Designing a helical minibinder against a Clostridiaceae DUF2508 protein

The site on this DUF2508 domain-containing protein from Clostridiaceae posed a problem of mixed chemistry. Aromatic and aliphatic side chains lay among amides and charges of both signs, so a binder had to cover the greasy patches without stranding their polar neighbours.

Target sequence: MDRRLILDVVFEKIQYTNEQKEIMYAIEDAKEEWDSANSMFQLVKDPQLIDYAIHKENAAKSKYLFYLAKAKELGICMNLGYTIEKG

Starting binder: NPLKKFLIDMAKEEIKQIIKAIRRVSKGKGEKIKKSDKEQIKELKKEYSEVEKEAESEEDSFDTVLKFHKKADKVINPLKQILIKVLKENQ

This is the structural model for those sequences.
Amino acid sequence: MDRRLILDVVFEKIQYTNEQKEIMYAIEDAKEEWDSANSMFQLVKDPQLIDYAIHKENAAKSKYLFYLAKAKELGICMNLGYTIEKG
Amino acid sequence: NPLKKFLIDMAKEEIKQIIKAIRRVSKGKGEKIKKSDKEQIKELKKEYSEVEKEAESEEDSFDTVLKFHKKADKVINPLKQILIKVLKENQ
């Protein structure tokens, strides 16, 4: 799933500053990096590549948390920022 | 609730894959998993089940997401250390 394309649709409907957009993109990038690293556990047979996947996963998790905290500081509503429409 | 669901799904899969990797690495080297490690894995799985259950009963908010992540890490990080230890044996 291309998480950045979903954000592009949101940004057409809701105004965010450029700084806010960069933070939101970074959060989605971190989610993708996390998912990718986790998928390596399913495919990898080499113990050294498993160690590499662990480090990649930890980095993605740290990036996610860092930018999530930045979003909170800037007042970006993460629980409503992507799903504001009511059907 | 997109934030809570993403984190819970990822933590569950992360724990599953780490434990699976510990078992594969140990079997591939012809070694049994140490008794102390087996006991720790069992306790960590139990702790995670409690963390997940708590998170599922809470509101989907920014603070709940951070709380879940921090508690899940207390399970996940020791599991990663066991995997790293097993990987280093018979290098």

The 91-residue binder met the site with its first and third helices. Every structure and outcome here reflects how a computer model saw the interface, and none came from an experiment. All mutations were in the binder, and each candidate was compared with the parent sequence, the best design up to that point.

Candidate 1. Mutating leucine 66 to proline, leucine 83 to methionine and leucine 87 to lysine lowered predicted affinity. These third-helix leucines had covered target Leu68, Ile50 and Ile54, and Pro47 and Asp51, respectively. No reliable pose emerged, though proline could have disrupted the helix.

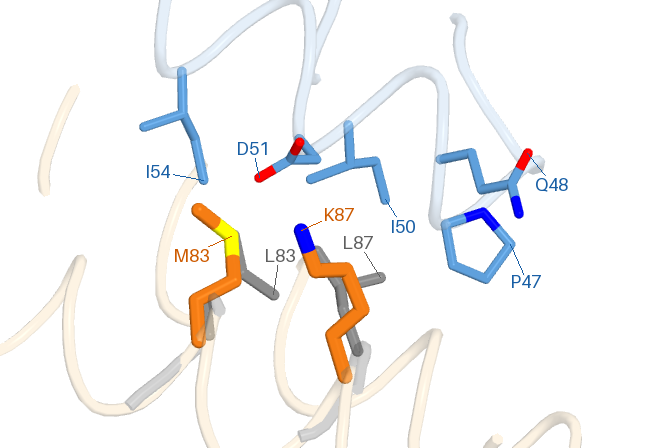
Leucine 87 to lysine and leucine 83 to methionine, overlaid on the earlier pose near target Pro47, Ile50, Asp51 and Ile54, with old side chains gray, new ones orange and target residues blue. Only one of the repeated predictions is pictured each time, with dashes for its possible hydrogen bonds; the discussion ignores those that don't recur across predictions.

Candidate 2. With alanine 21 to valine and leucine 87 to lysine, the binder was predicted to bind much more weakly. Its placement became uncertain. Valine may have crowded target Ile50, which the first-helix alanine had touched, while lysine may have been too polar for target Pro47.

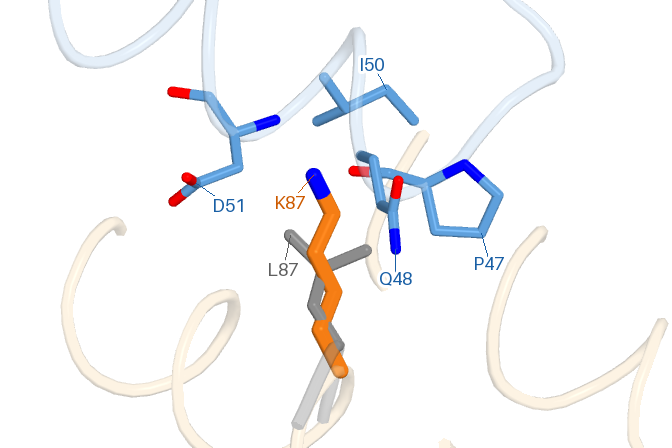
Leucine 87 to lysine, overlaid on the earlier pose beside target Pro47, Ile50 and Asp51.

Candidate 3. Leucine 3 to phenylalanine, methionine 10 to aspartate and phenylalanine 62 to leucine weakened the modelled interaction, leaving no dependable pose. Binder Leu3 had only grazed the target, but Met10 had rested on target Trp34 and Asn38, and Phe62 on target Leu68, Lys72 and Met78. Both probably supplied useful nonpolar surface.

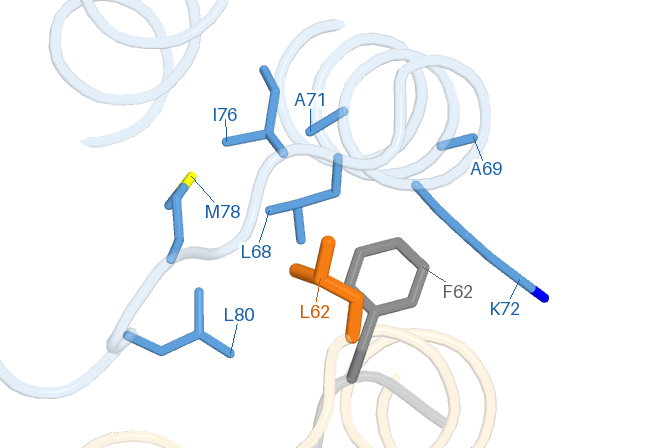
Phenylalanine 62 to leucine, near target Leu68, Lys72 and Met78.

Candidate 4. Arginine 24 to lysine with leucine 83 to phenylalanine was predicted to destabilize the complex. The arginine had hydrogen-bonded to the backbone of target Val44, and a rigid ring may have fitted target Ile50 and Ile54 less well than leucine. The pose was too uncertain to tell.

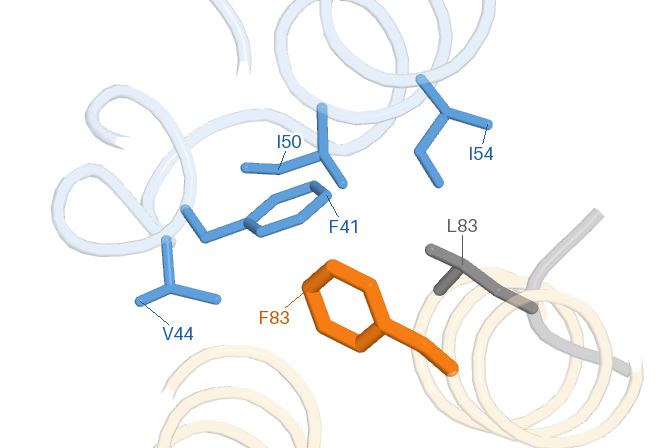
Leucine 83 to phenylalanine, near target Phe41, Ile50 and Ile54.

Candidate 5. Methionine 10 to isoleucine, glutamate 14 to leucine and isoleucine 76 to tyrosine left predicted affinity about level, and the parent sequence stayed. Binder Ile10 still met target Trp34, and position 76 remained peripheral. Leu14 gave up a salt bridge to target Lys61 but escaped the like charge of target Glu57 and reached target Phe41, perhaps an even trade.

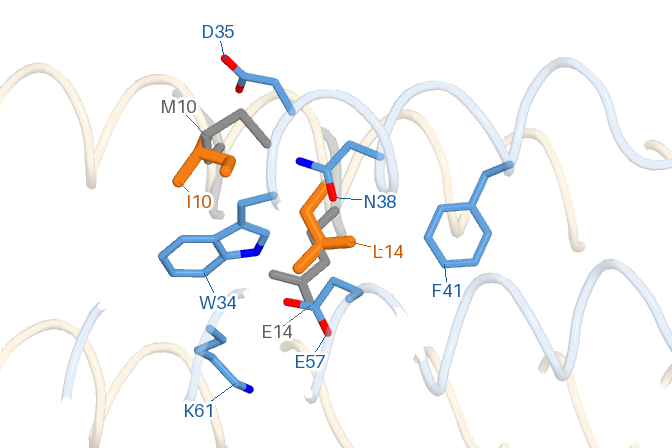
Glutamate 14 to leucine and methionine 10 to isoleucine, among target Trp34, Phe41, Glu57 and Lys61.

Candidate 6. Glutamate 13 to serine and glutamine 17 to asparagine raised predicted affinity. Binder Glu13 had hydrogen-bonded to target Gln42, and Gln17 had leaned on target Phe41 and Gln42. Now both first-helix positions hydrogen-bonded to target Asn38, Asn17 also bonded to Gln42, and binder Ile18 reached Phe41. Shorter polar groups seemed to suit these amides. This became the parent sequence.

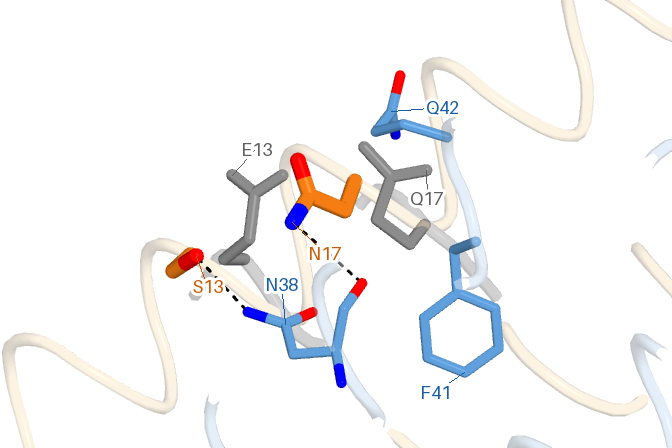
Glutamine 17 to asparagine and glutamate 13 to serine, facing target Asn38, Phe41 and Gln42.

Candidate 7. After leucine 7 to aspartate, methionine 10 to leucine and histidine 69 to arginine, the modelled interaction got weaker. Binder Asp7 hydrogen-bonded to target Tyr64 but left Trp34, and Leu10 lost target Asp35 and Asn38. Arg69 brought positive charge near target Lys61. Lost packing and repulsion were both plausible causes.

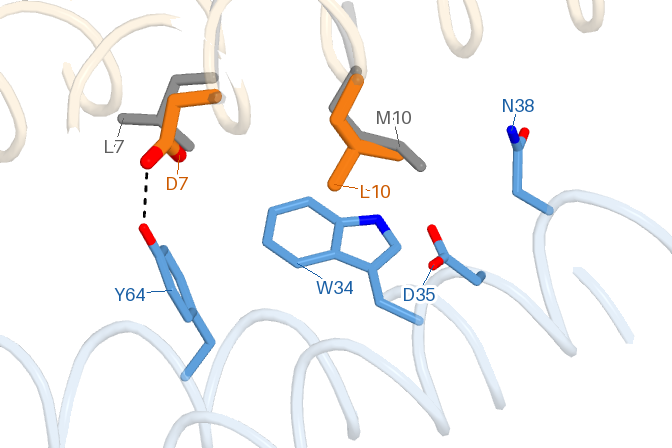
Methionine 10 to leucine and leucine 7 to aspartate, near target Trp34, Asn38 and Tyr64.

Candidate 8. Proline 2 to serine, methionine 10 to arginine and threonine 64 to asparagine gave lower predicted affinity. Binder Arg10 formed a salt bridge with target Asp35 but lost Asn38, and hydrogen bonds from binder Ser13 and Asn17 disappeared, which may have outweighed it. Position 2 lost target Gly81, while binder position 64 made no lasting contact either way.

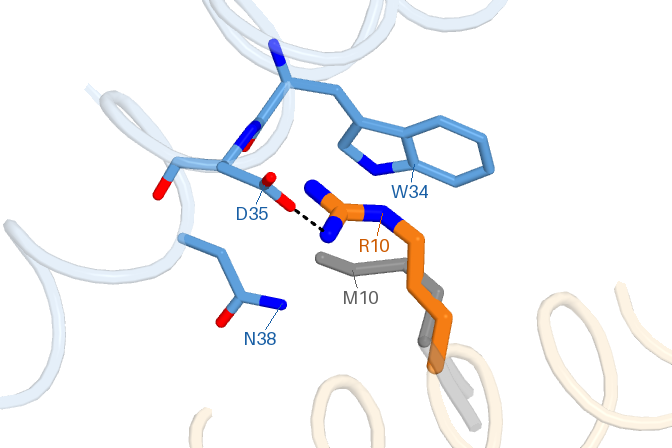
Methionine 10 to arginine, beside target Trp34, Asp35 and Asn38.

Candidate 9. Methionine 10 to phenylalanine with phenylalanine 62 to leucine was predicted to bind more weakly. Binder Phe10 kept methionine's partners, although Glu14 lost touch with target Trp34. Leu62 retained target Leu68 and Lys72 but not Ala69, suggesting that it covered this patch less fully.

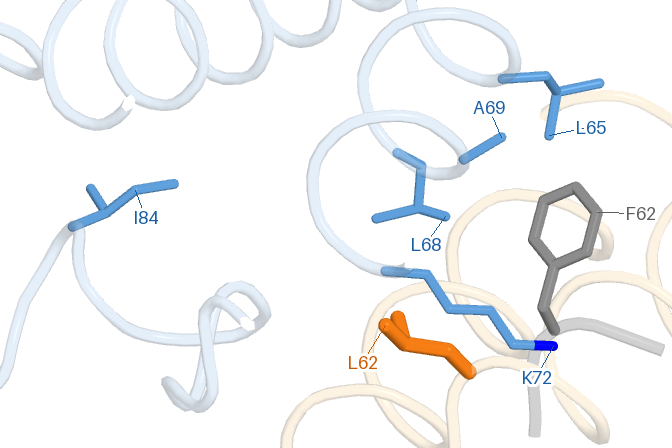
Phenylalanine 62 to leucine, against target Leu68, Ala69 and Lys72.

Candidate 10. Phenylalanine 6 to valine and aspartate 63 to tryptophan cut predicted affinity sharply, and no convincing pose remained. Binder Phe6 had spanned target Lys31, Trp34 and Tyr64, probably beyond valine's reach. Tryptophan also put bulk in place of an acid at the edge of target Lys72.

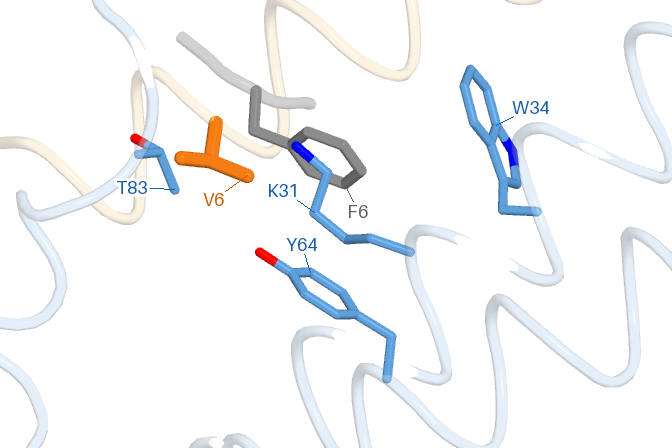
Phenylalanine 6 to valine, near target Lys31, Trp34 and Tyr64.

Candidate 11. With asparagine 1 to serine, arginine 24 to tyrosine and glutamate 47 to lysine, the binder was predicted to bind more tightly. Position 24 exchanged hydrogen bonds to the backbone of target Phe41 and Val44 for packing against target Lys45, whose long side chain can suit an aromatic ring. Binder Ala21 gained Phe41, though Asn17 lost hydrogen bonds. Binder positions 1 and 47 made no steady contact, but indirect effects remained possible. All three mutations entered the parent sequence.

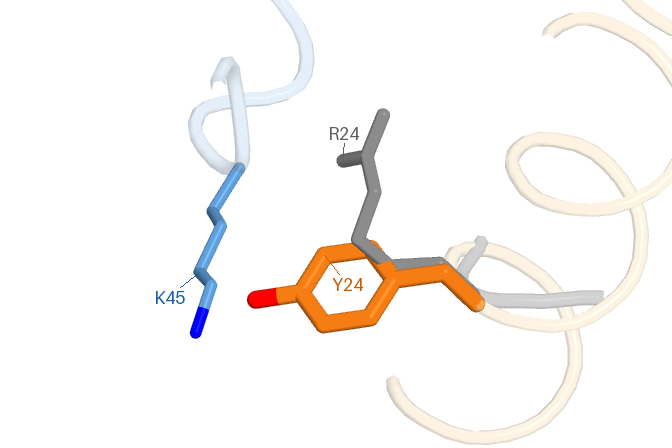
Arginine 24 to tyrosine beside target Lys45, with the old binder overlaid on the new pose.

Candidate 12. Leucine 7 to alanine, valine 65 to alanine and histidine 69 to aspartate were predicted to destabilize the complex. Binder Ala7 lost target Trp34 and Tyr64, probably leaving a gap. Asp69 kept target Leu65 but formed no salt bridge with Lys61, and binder position 65 stayed marginal.

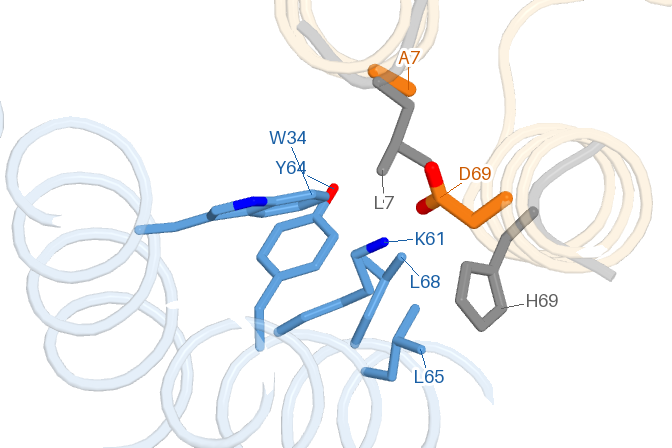
Histidine 69 to aspartate and leucine 7 to alanine, near target Trp34, Lys61, Tyr64 and Leu65.

Candidate 13. Asparagine 17 to histidine, phenylalanine 62 to histidine and aspartate 63 to threonine made the modelled interaction far weaker. Binder His17 added hydrogen bonds to target Asn38 and Gln42. However, His62 put a polar ring against target Leu68 and Met78 and lost Ala71 and Ile76, while Thr63 reduced a salt bridge with target Lys72 to a hydrogen bond. These losses may have dominated.

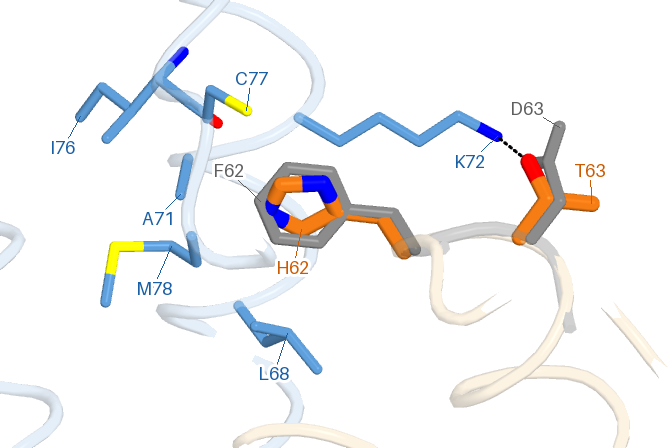
Phenylalanine 62 to histidine and aspartate 63 to threonine, near target Leu68, Lys72 and Met78.

Candidate 14. Leucine 7 to phenylalanine, serine 61 to threonine and phenylalanine 62 to glutamate left predicted affinity much lower. Binder Phe7 kept target Trp34 and Tyr64, and loop position 61 stayed at the fringe. Glu62 hydrogen-bonded to the backbone of target Met78 but packed against only Leu68, likely a poor exchange for the ring's broad coverage.

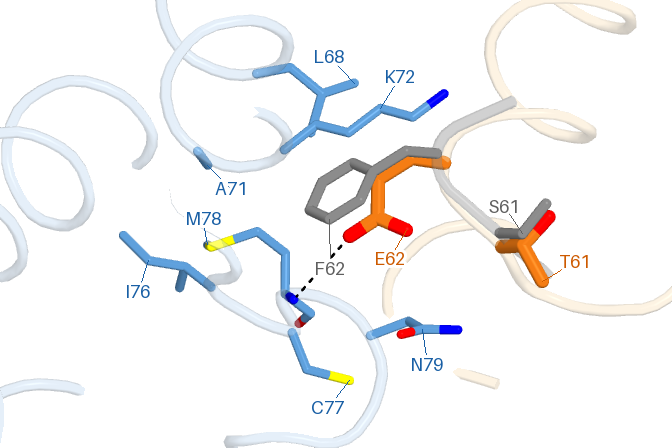
Phenylalanine 62 to glutamate and serine 61 to threonine, near target Leu68, Met78 and Asn79.

Candidate 15. Phenylalanine 6 to tryptophan, glutamate 14 to alanine and serine 61 to methionine were predicted to destabilize the complex greatly. Binder Trp6 kept the same partners, and Met61 found none. Ala14 lost the salt bridge to target Lys61 without the packing that leucine had supplied there, which may partly explain the drop.

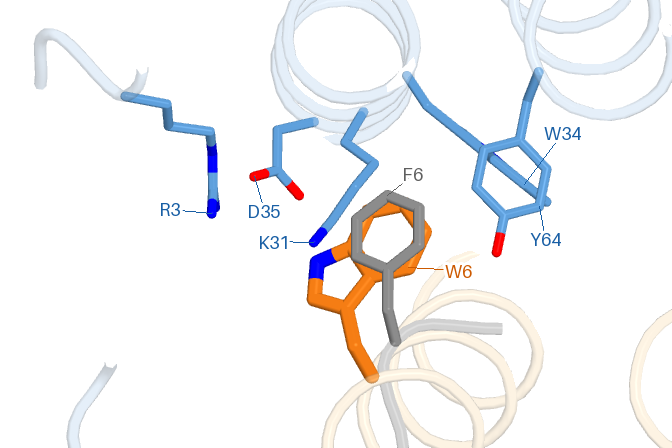
Phenylalanine 6 to tryptophan, against target Lys31, Trp34 and Tyr64.

Candidate 16. Histidine 69 to threonine, isoleucine 84 to leucine and leucine 87 to alanine strengthened the modelled interaction. Binder Leu84 packed against target Pro47, Ile50 and Asp51, where isoleucine had made no steady contact, and Ala87 still touched Pro47, perhaps making room. Thr69 kept target Leu65 but left Lys61, and binder Glu14 gained a hydrogen bond to target Trp34. All three mutations were kept.

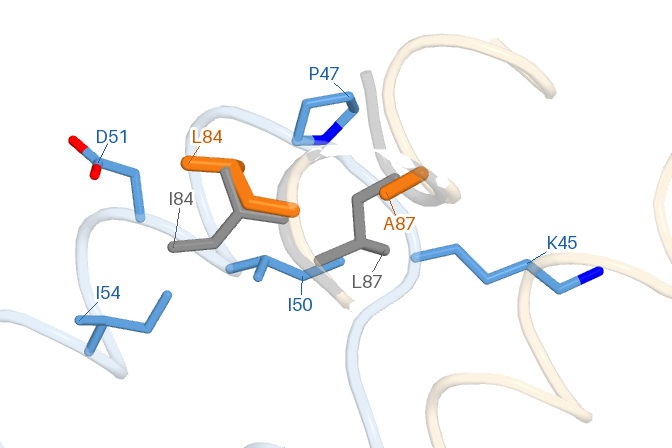
Leucine 87 to alanine and isoleucine 84 to leucine near target Pro47, Ile50 and Asp51, with the old binder overlaid on the new pose.

Candidate 16, which inherited the mutations of candidates 6 and 11, was the best overall. It had a confidently modelled interface and was predicted to bind far more tightly than the starting binder.

Final binder: SPLKKFLIDMAKSEIKNIIKAIRYVSKGKGEKIKKSDKEQIKELKKKYSEVEKEAESEEDSFDTVLKFTKKADKVINPLKQILLKVAKENQ

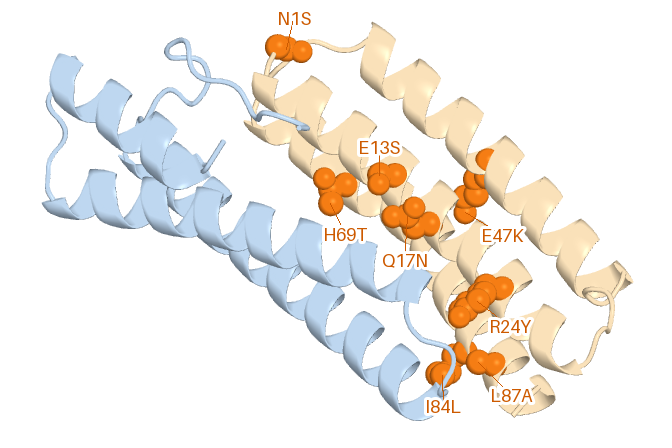
The final complex, with the target pale blue, the binder pale orange and side chains changed from the start as orange spheres.

Because mutations always came in groups, the preferences at single positions were inferences. The predictions favored nonpolar cover in three places: binder Phe6, Leu7 and Met10 around target Trp34 and Tyr64; binder Phe62 on target Leu68 and Met78; and binder Leu83, Leu84 and a small Ala87 around target Pro47 and Ile50. They also favored short polar groups at binder 13 and 17 for target Asn38 and Gln42, tyrosine at 24 for target Lys45, and threonine at 69 for target Leu65. The best design kept binder Glu14 and Asp73 paired with target Lys61, Asp63 with target Lys72, and Lys80 with target Glu57.

The changes to avoid, judging by the candidates predicted to bind more weakly, were charges at binder 7, 10, 62, 69 or 87, shrinking the side chains at 6, 7 or 14, and replacing Phe62 or Asp63. Larger rings at binder 6, 7, 10 and 83 brought no evident benefit.